Reshaping a helical minibinder against a HicB family antitoxin

The target was a HicB family antitoxin from a type II toxin-antitoxin system of Fructilactobacillus. Its binding site spanned strands bearing aromatic side chains, a neighbouring helix and several acidic loops.

Target sequence: MAEKILVYPVILKQEAHDVFVTIPDIDGGYTQGDNVEDAIRMAQDAMGNLLEDVDGKDYPQASNPNDLKLQDDENLVYVAINIDDFKRRYSKTVRTNVTIPKALKEKAKQEHINLSRVLTDALYEVMR

Starting binder, 75 residues: MVEEYLREEREAAARGDKEAAFEVVRRWRRDSREEYERLSPEEREEFEEEYRRARRRFLRERREWLKRFAEEEAQ

Predicted starting complex, target first:
Amino acid sequence: MAEKILVYPVILKQEAHDVFVTIPDIDGGYTQGDNVEDAIRMAQDAMGNLLEDVDGKDYPQASNPNDLKLQDDENLVYVAINIDDFKRRYSKTVRTNVTIPKALKEKAKQEHINLSRVLTDALYEVMR
Amino acid sequence: MVEEYLREEREAAARGDKEAAFEVVRRWRRDSREEYERLSPEEREEFEEEYRRARRRFLRERREWLKRFAEEEAQ
């Protein structure tokens, strides 16, 4: 089954020390980033958090960028999010204990691998 | 501290004052940056983690308020 990718126009406003983010098509769609890269990540977070429990046909329609009026200090970018992936990663979590070979755990730690994320992804793959 | 900003944002949103709500978020970021600048390098790493959690909390709380407001308008 294909995963749902959502794309919205996002307005970035450079301010003295950070970037203000608005997402015109999403109610409550505003946040901030430290810079443009962080602002884009924060826009993705906002889209995910605000739309997480919206039913699949009820997602807001994306505006035509030509209908959006930008001030001189504003830039428009399209920001995409895989909403199904977001829902899997940020649903309620519980603590669980697992036992894995010592050498594997040590190598994963050396490589800075997030064990919880890897376990979660593997479970979703197995249960497809 | 985050709680006070959340209350102020909620109150602005409840009266439909989007500009006031935006300004609460801007003020929170500005105050957070000023606090960060006063911290030692060792303290900054933990502060950054708490700051990221707070950003997500703002979004999650806002989602719940907006759902509540929409339900009240439909009545």
């Amino acid at each position: 089954m294909a995963e749902k990718i959502l794309v919205y126009p996002v307005i970035l406003k450079q301010e003295a020390h950070d970037v203000f983010v608005t997402i015109p098509d999403i109610d409550g769609g505003y946040t901030q980033g430290d810079n443009v890269e962080d602002a884009i990540r924060m826009a993705q977070d906002a889209m995910g958090n605000l739309l997480e429990d919206v039913d699949g046909k009820d997602y807001p329609q994306a505006s035509n960028p030509n209908d959006l009026k930008l001030q001189d200090d504003e830039n428009l970018v399209y920001v995409a999010i895989n909403i199904d992936d977001f829902k899997r990663r940020y649903s309620k979590t519980v603590r669980t204990n697992v036992t894995i070979p010592k050498a594997l755990k040590e190598k994963a730690k050396q490589e800075h691998i997030n064990l919880s994320r890897v376990l979660t992804d593997a479970l979703y793959e197995v249960m497809r | 501290m985050v709680e006070e900003y959340l209350r102020e944002e909620r109150e602005a949103a409840a009266r439909g004052d989007k500009e006031a709500a935006f300004e609460v978020v801007r003020r929170w970021r500005r105050d957070s940056r000023e606090e960060y600048e006063r911290l030692s390098p060792e303290e900054r790493e933990e502060f950054e983690e708490e700051y990221r959690r707070a950003r997500r909390r703002f979004l999650r709380e806002r989602r719940e308020w907006l759902k509540r407001f929409a339900e009240e308008e439909a009545q």

All structures and outcomes here were predicted by a model, and none was measured in the laboratory. Binder residues are identified by position, while a letter joined to a number, such as Y30, always means a target residue. Each variant was built on and compared with the baseline, the best design up to that point.

The first variant swapped A to G at position 21, in helix 2, and L to M at position 59, in helix 3. The alanine had grazed Y30, and the leucine had rested against D45, A46 and N49. The pair was predicted to be harmless but no help, and was not kept. Glycine still grazed Y30, while methionine traded D45 for L50, suggesting some latitude in hydrophobic shape there.

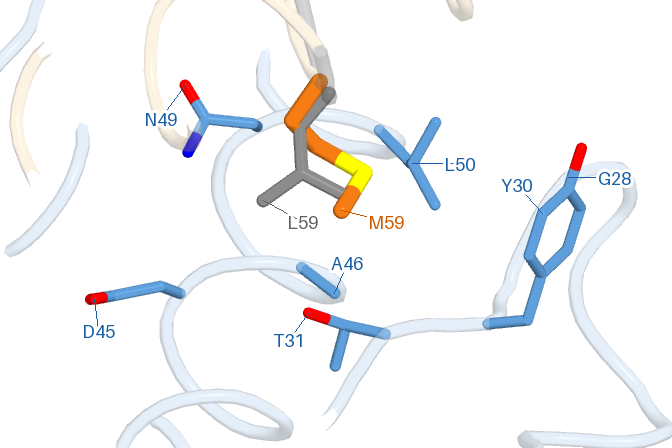
L to M at position 59 near A46, N49 and L50, with the old side chain gray, the new one orange and target residues blue. These views use one predicted model apiece and draw its polar contacts as dashes; the text counts only contacts that most of the models share.

Next came R to N at position 26 and R to M at position 62. The first arginine had lain against F20 and formed a salt bridge with E15, close to the like-charged K13. The second had hydrogen-bonded to Y30 and the backbone of G28. The predicted loss was large, and the model could not place the binder reliably. Either arginine, or both, may have been an anchor.

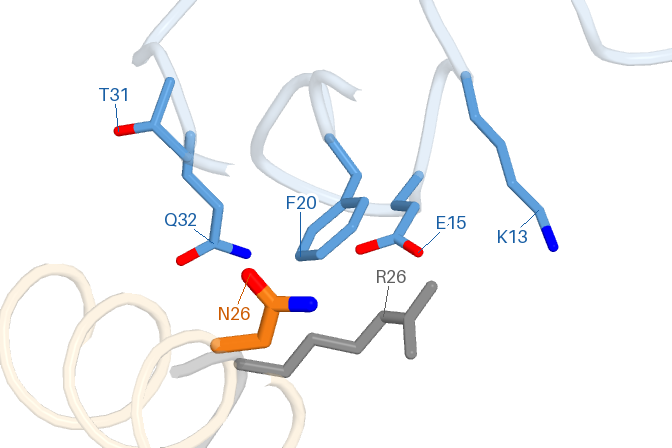
R to N at position 26, overlaid on the baseline pose, with K13, E15 and F20.

The third variant combined E to M at position 9, in helix 1, with F to K at position 22. The glutamate had hydrogen-bonded to Y30, and the phenylalanine had nestled among F20, T22 and Y30. The modelled interface deteriorated sharply. The binder shifted, methionine found no lasting partner, and lysine missed T22. A flexible, charged chain probably covered this aromatic patch poorly, though the lost hydrogen bond could also have mattered.

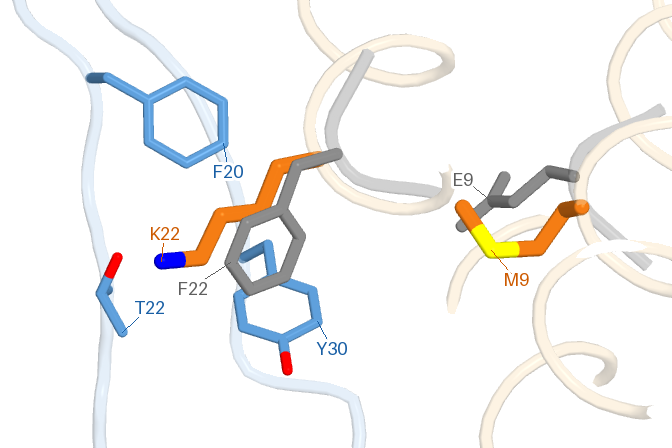
F to K at position 22 and E to M at position 9, with F20, T22 and Y30.

In helix 3, L to Y at position 59 was paired with R to K at position 60. The leucine had touched D45, A46 and N49, and the arginine had hydrogen-bonded to N49. This was a predicted gain and became the baseline. In a shifted pose, tyrosine kept the leucine's partners, reached L50 and hydrogen-bonded to T31. Lysine bonded to the N49 backbone and formed salt bridges with E52 and D53. Fuller packing and better charge pairing were both plausible causes.

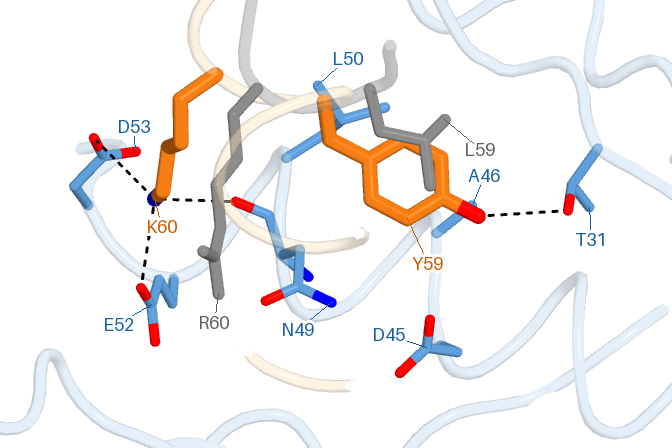
L to Y at position 59 and R to K at position 60, with T31, N49, L50, E52 and D53.

Three swaps followed: R to F at position 29, Y to W at position 36 and Y to F at position 59. The arginine had contacted Q32 and G33 and paired with D34 and D38. Position 36 had no lasting contact, and position 59 had supplied the bond to T31. The variant outperformed the baseline in silico, and all three swaps were carried forward. The ring at position 29 lay against T31, Q32 and M42, the ring at position 59 met T31, A46, N49 and L50, and tryptophan remained without a partner. Burying more nonpolar surface may have helped, but no single swap could be credited.

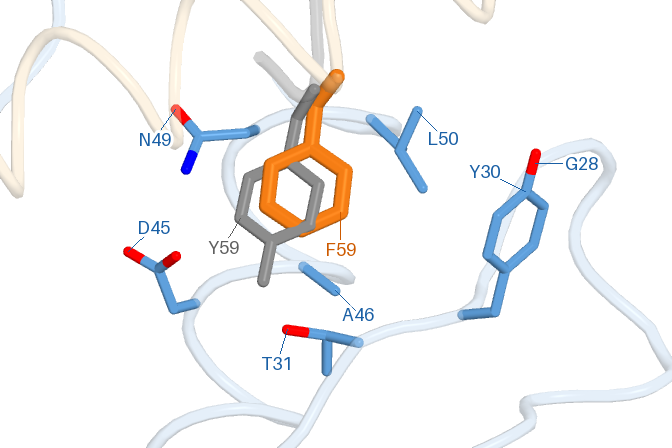
Y to F at position 59, with T31, A46, N49 and L50.

On this baseline, R to Y at position 55 accompanied R to N at position 56. The former arginine had engaged M42 and D45, the latter N49 and E52. By the model, the variant was far less likely to bind, and no dependable pose emerged. Removing two positive charges facing an acidic helix was a likely cause.

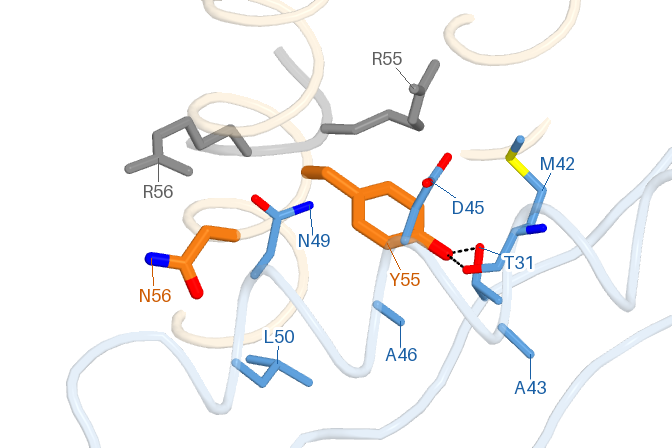
R to Y at position 55 and R to N at position 56, with M42, D45 and N49.

The seventh variant carried A to I at position 21 and F to Q at position 22. The alanine had only brushed Y30, whereas the phenylalanine had covered F20, T22 and Y30. It underperformed in silico. Isoleucine reached Y30, but glutamine lost T22, and position 9 let go of Y30. The added packing apparently could not make up for the missing ring.

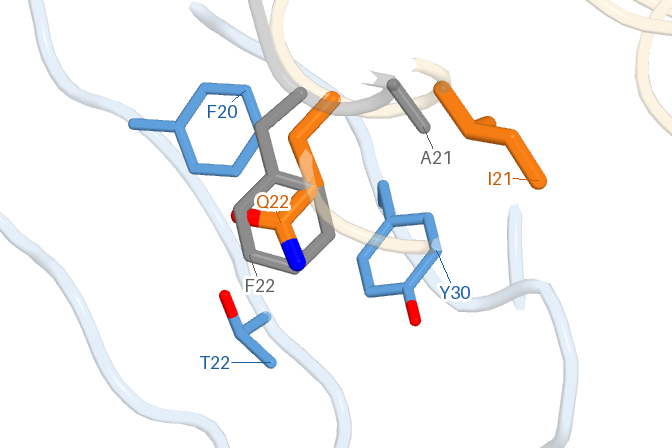
F to Q at position 22 and A to I at position 21, with F20, T22 and Y30.

F to Q at position 22 was then joined by W to Y at position 28 and F to Y at position 59. The phenylalanines had faced the aromatic patch and the surface around A46, respectively, while the tryptophan had no regular partner. A large predicted loss resulted. The binder moved, glutamine held only F20, and position 9 lost Y30, although position 59 regained its bond to T31. Position 28 still made no lasting contact, so any effect it had was presumably indirect.

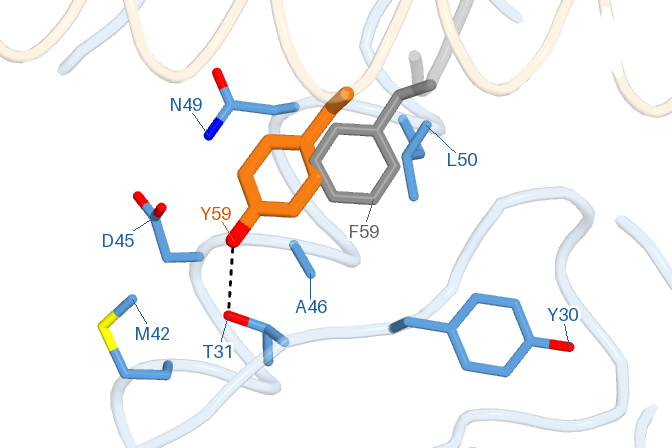
F to Y at position 59, with T31, A46, N49 and L50.

Another variant paired A to I at position 21, at the edge of Y30, with F to Y at position 59, where the ring had met T31, A46, N49 and L50. The prediction was essentially unchanged, and the baseline stood. Isoleucine leaned on Y30 as position 9 lost its packing there, and tyrosine bonded to T31. That bond may only have repaid the cost of taking a hydroxyl out of water.

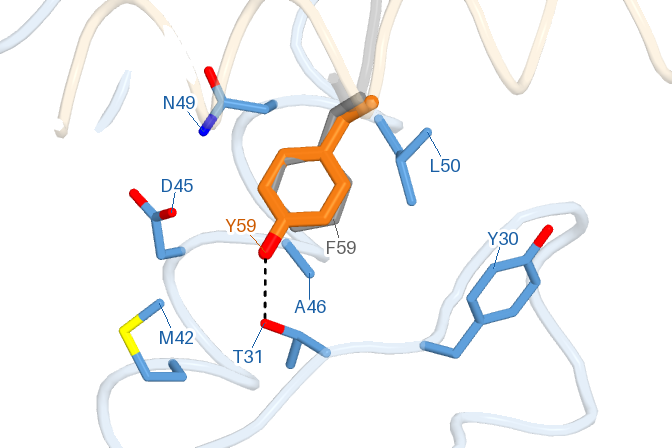
F to Y at position 59, with T31, D45, A46 and L50.

The tenth variant swapped F to K at position 22 and F to R at position 29. One ring had covered F20, T22 and Y30, the other T31, Q32 and M42. Together the swaps were predicted to be harmful. Lysine formed a salt bridge with E15 but left T22 and Y30, and arginine paired with D34 and D38 but left T31 and M42. Salt bridges seemed a poor exchange for aromatic packing here.

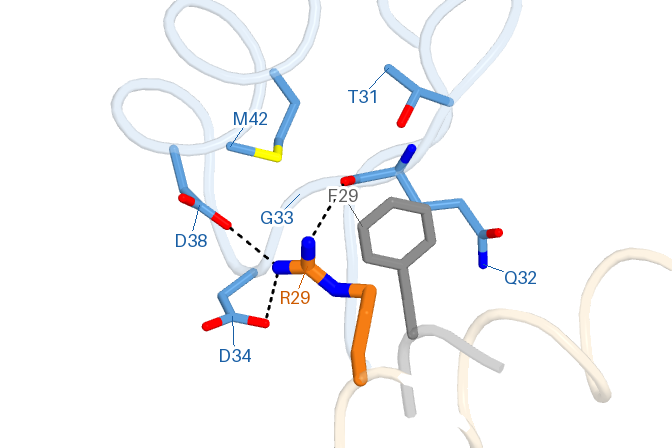
F to R at position 29, with Q32, D34, D38 and M42.

A to I at position 21 and F to Y at position 59 returned alongside F to M at position 58. The alanine had skimmed Y30, position 59 had sat against T31 and the target helix, and position 58 had lacked a stable contact. This variant ran level with the baseline in silico and was set aside. Isoleucine again met Y30, tyrosine bonded to T31, and methionine found no partner, suggesting that position 58 did not need its ring.

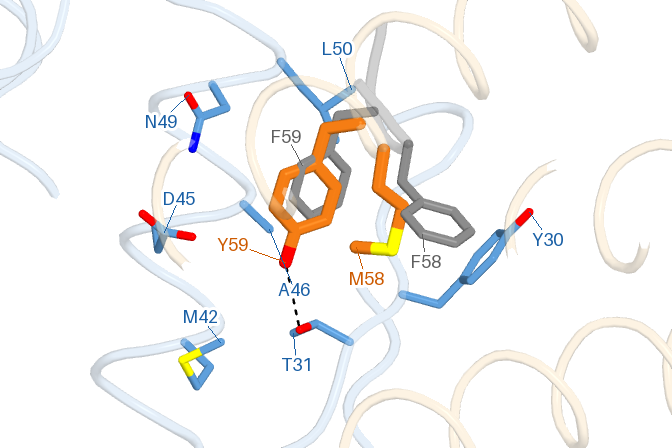
F to Y at position 59 and F to M at position 58, with Y30, T31 and A46.

The next combination was F to Q at position 22, F to Y at position 59 and F to Y at position 69. The first ring had occupied the aromatic patch, the second had touched T31 and the target helix, and the third had no steady partner. The modelled interface deteriorated. Glutamine lost T22, position 59 bonded to T31, and position 69 stayed unengaged. Since tyrosine had been tolerated at position 59, glutamine was the likelier cause.

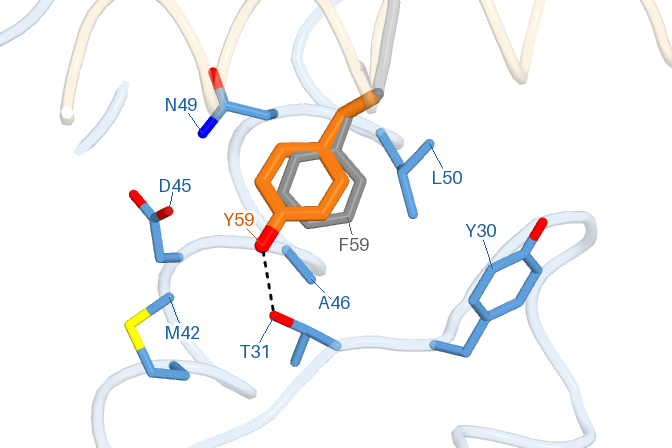
F to Y at position 59, with T31, D45, N49 and L50.

F to Q at position 22 and F to Y at position 59 were also tried with R to K at position 33. The rings had the partners just described, and the arginine had bridged D18 and D34. The model rated this variant less likely to bind. Lysine kept only D34, tyrosine bonded to T31, and glutamine again missed T22. Every variant lacking phenylalanine at position 22 had lost ground, which implicated that ring, although it was never swapped alone.

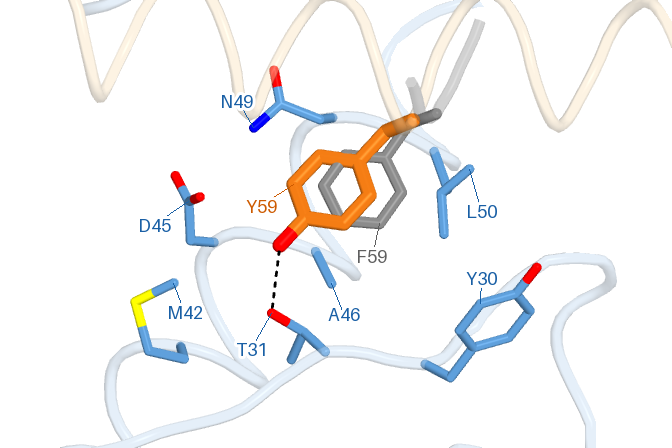
F to Y at position 59, with T31, D45, A46 and N49.

The fourteenth variant made the swaps F to L at position 29 and R to V at position 55. Both old residues had touched M42, with the ring also meeting T31 and Q32 and the arginine pairing with D45. It underperformed badly in silico, leaving no trustworthy pose. The smaller side chains may have uncovered M42 and left D45 unpaired.

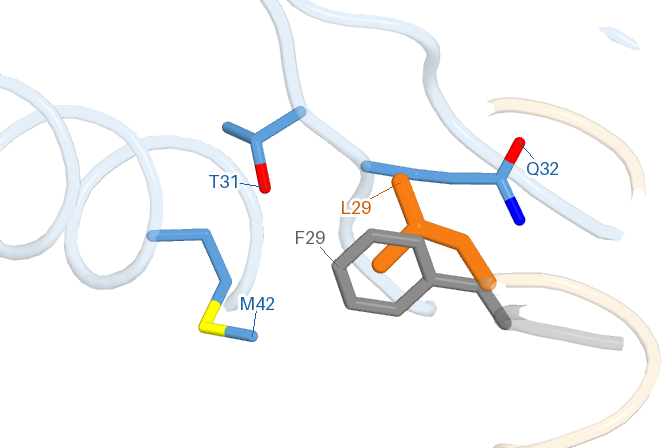
F to L at position 29, overlaid on the baseline pose, with T31, Q32 and M42.

E to F at position 9 came with V to I at position 25. Both old residues had pressed against Y30, and the glutamate had hydrogen-bonded to it. The pair was predicted to be very harmful. With no reliable placement of the binder, crowding around Y30 and loss of that bond remained only possible explanations.

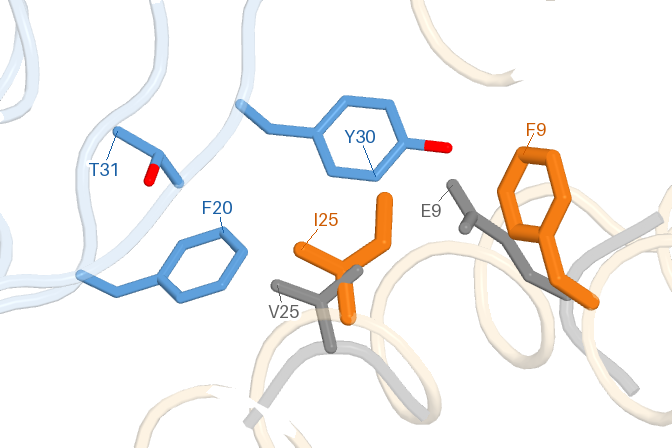
V to I at position 25 and E to F at position 9, overlaid on the baseline pose, with F20, Y30 and T31.

In helix 2, F to Y at position 29 was combined with R to H at position 30. The ring had rested on T31, Q32 and M42, and the arginine had scarcely reached Q32. The outcome was a predicted loss. Tyrosine left T31 and M42 and hydrogen-bonded to D34, while histidine bonded to D18, which lost its salt bridge to position 33. The new polar contacts may have drawn the ring away from a better seat.

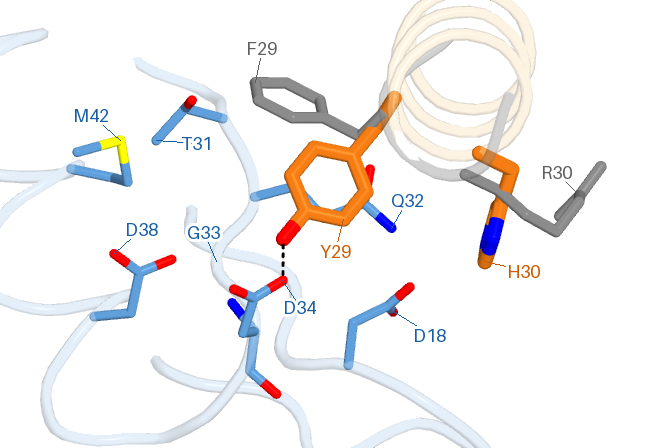
F to Y at position 29 and R to H at position 30, with D18, Q32, D34 and M42.

The best design was therefore the fifth variant, which by the model was far more likely to bind than the start. It carried R to F at position 29, Y to W at position 36, L to F at position 59 and R to K at position 60.

Final sequence: MVEEYLREEREAAARGDKEAAFEVVRRWFRDSREEWERLSPEEREEFEEEYRRARRRFFKERREWLKRFAEEEAQ

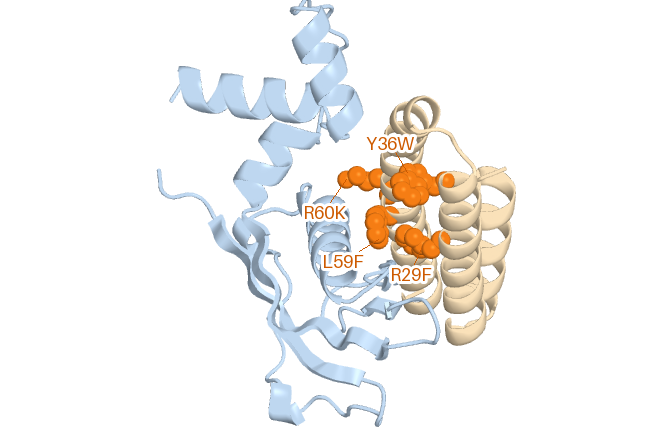
The final complex, with the target pale blue, the binder pale orange and side chains that differ from the start as orange spheres.

The predictions favored a binder with three aromatic anchors: phenylalanine at position 22 against F20, T22 and Y30, phenylalanine at position 29 against T31, Q32 and M42, and phenylalanine or tyrosine at position 59 between T31 and the target helix. Around these they favored positive side chains facing the target's acids, with arginine at positions 26, 33, 55, 56 and 63 and lysine at position 60. Y30 was best served by keeping glutamate at position 9, valine at position 25 and arginine at position 62. As far as combined swaps could show, the changes to avoid were trading the rings at positions 22 and 29 for polar contacts, stripping out interface arginines, and adding bulk at positions 9 and 25.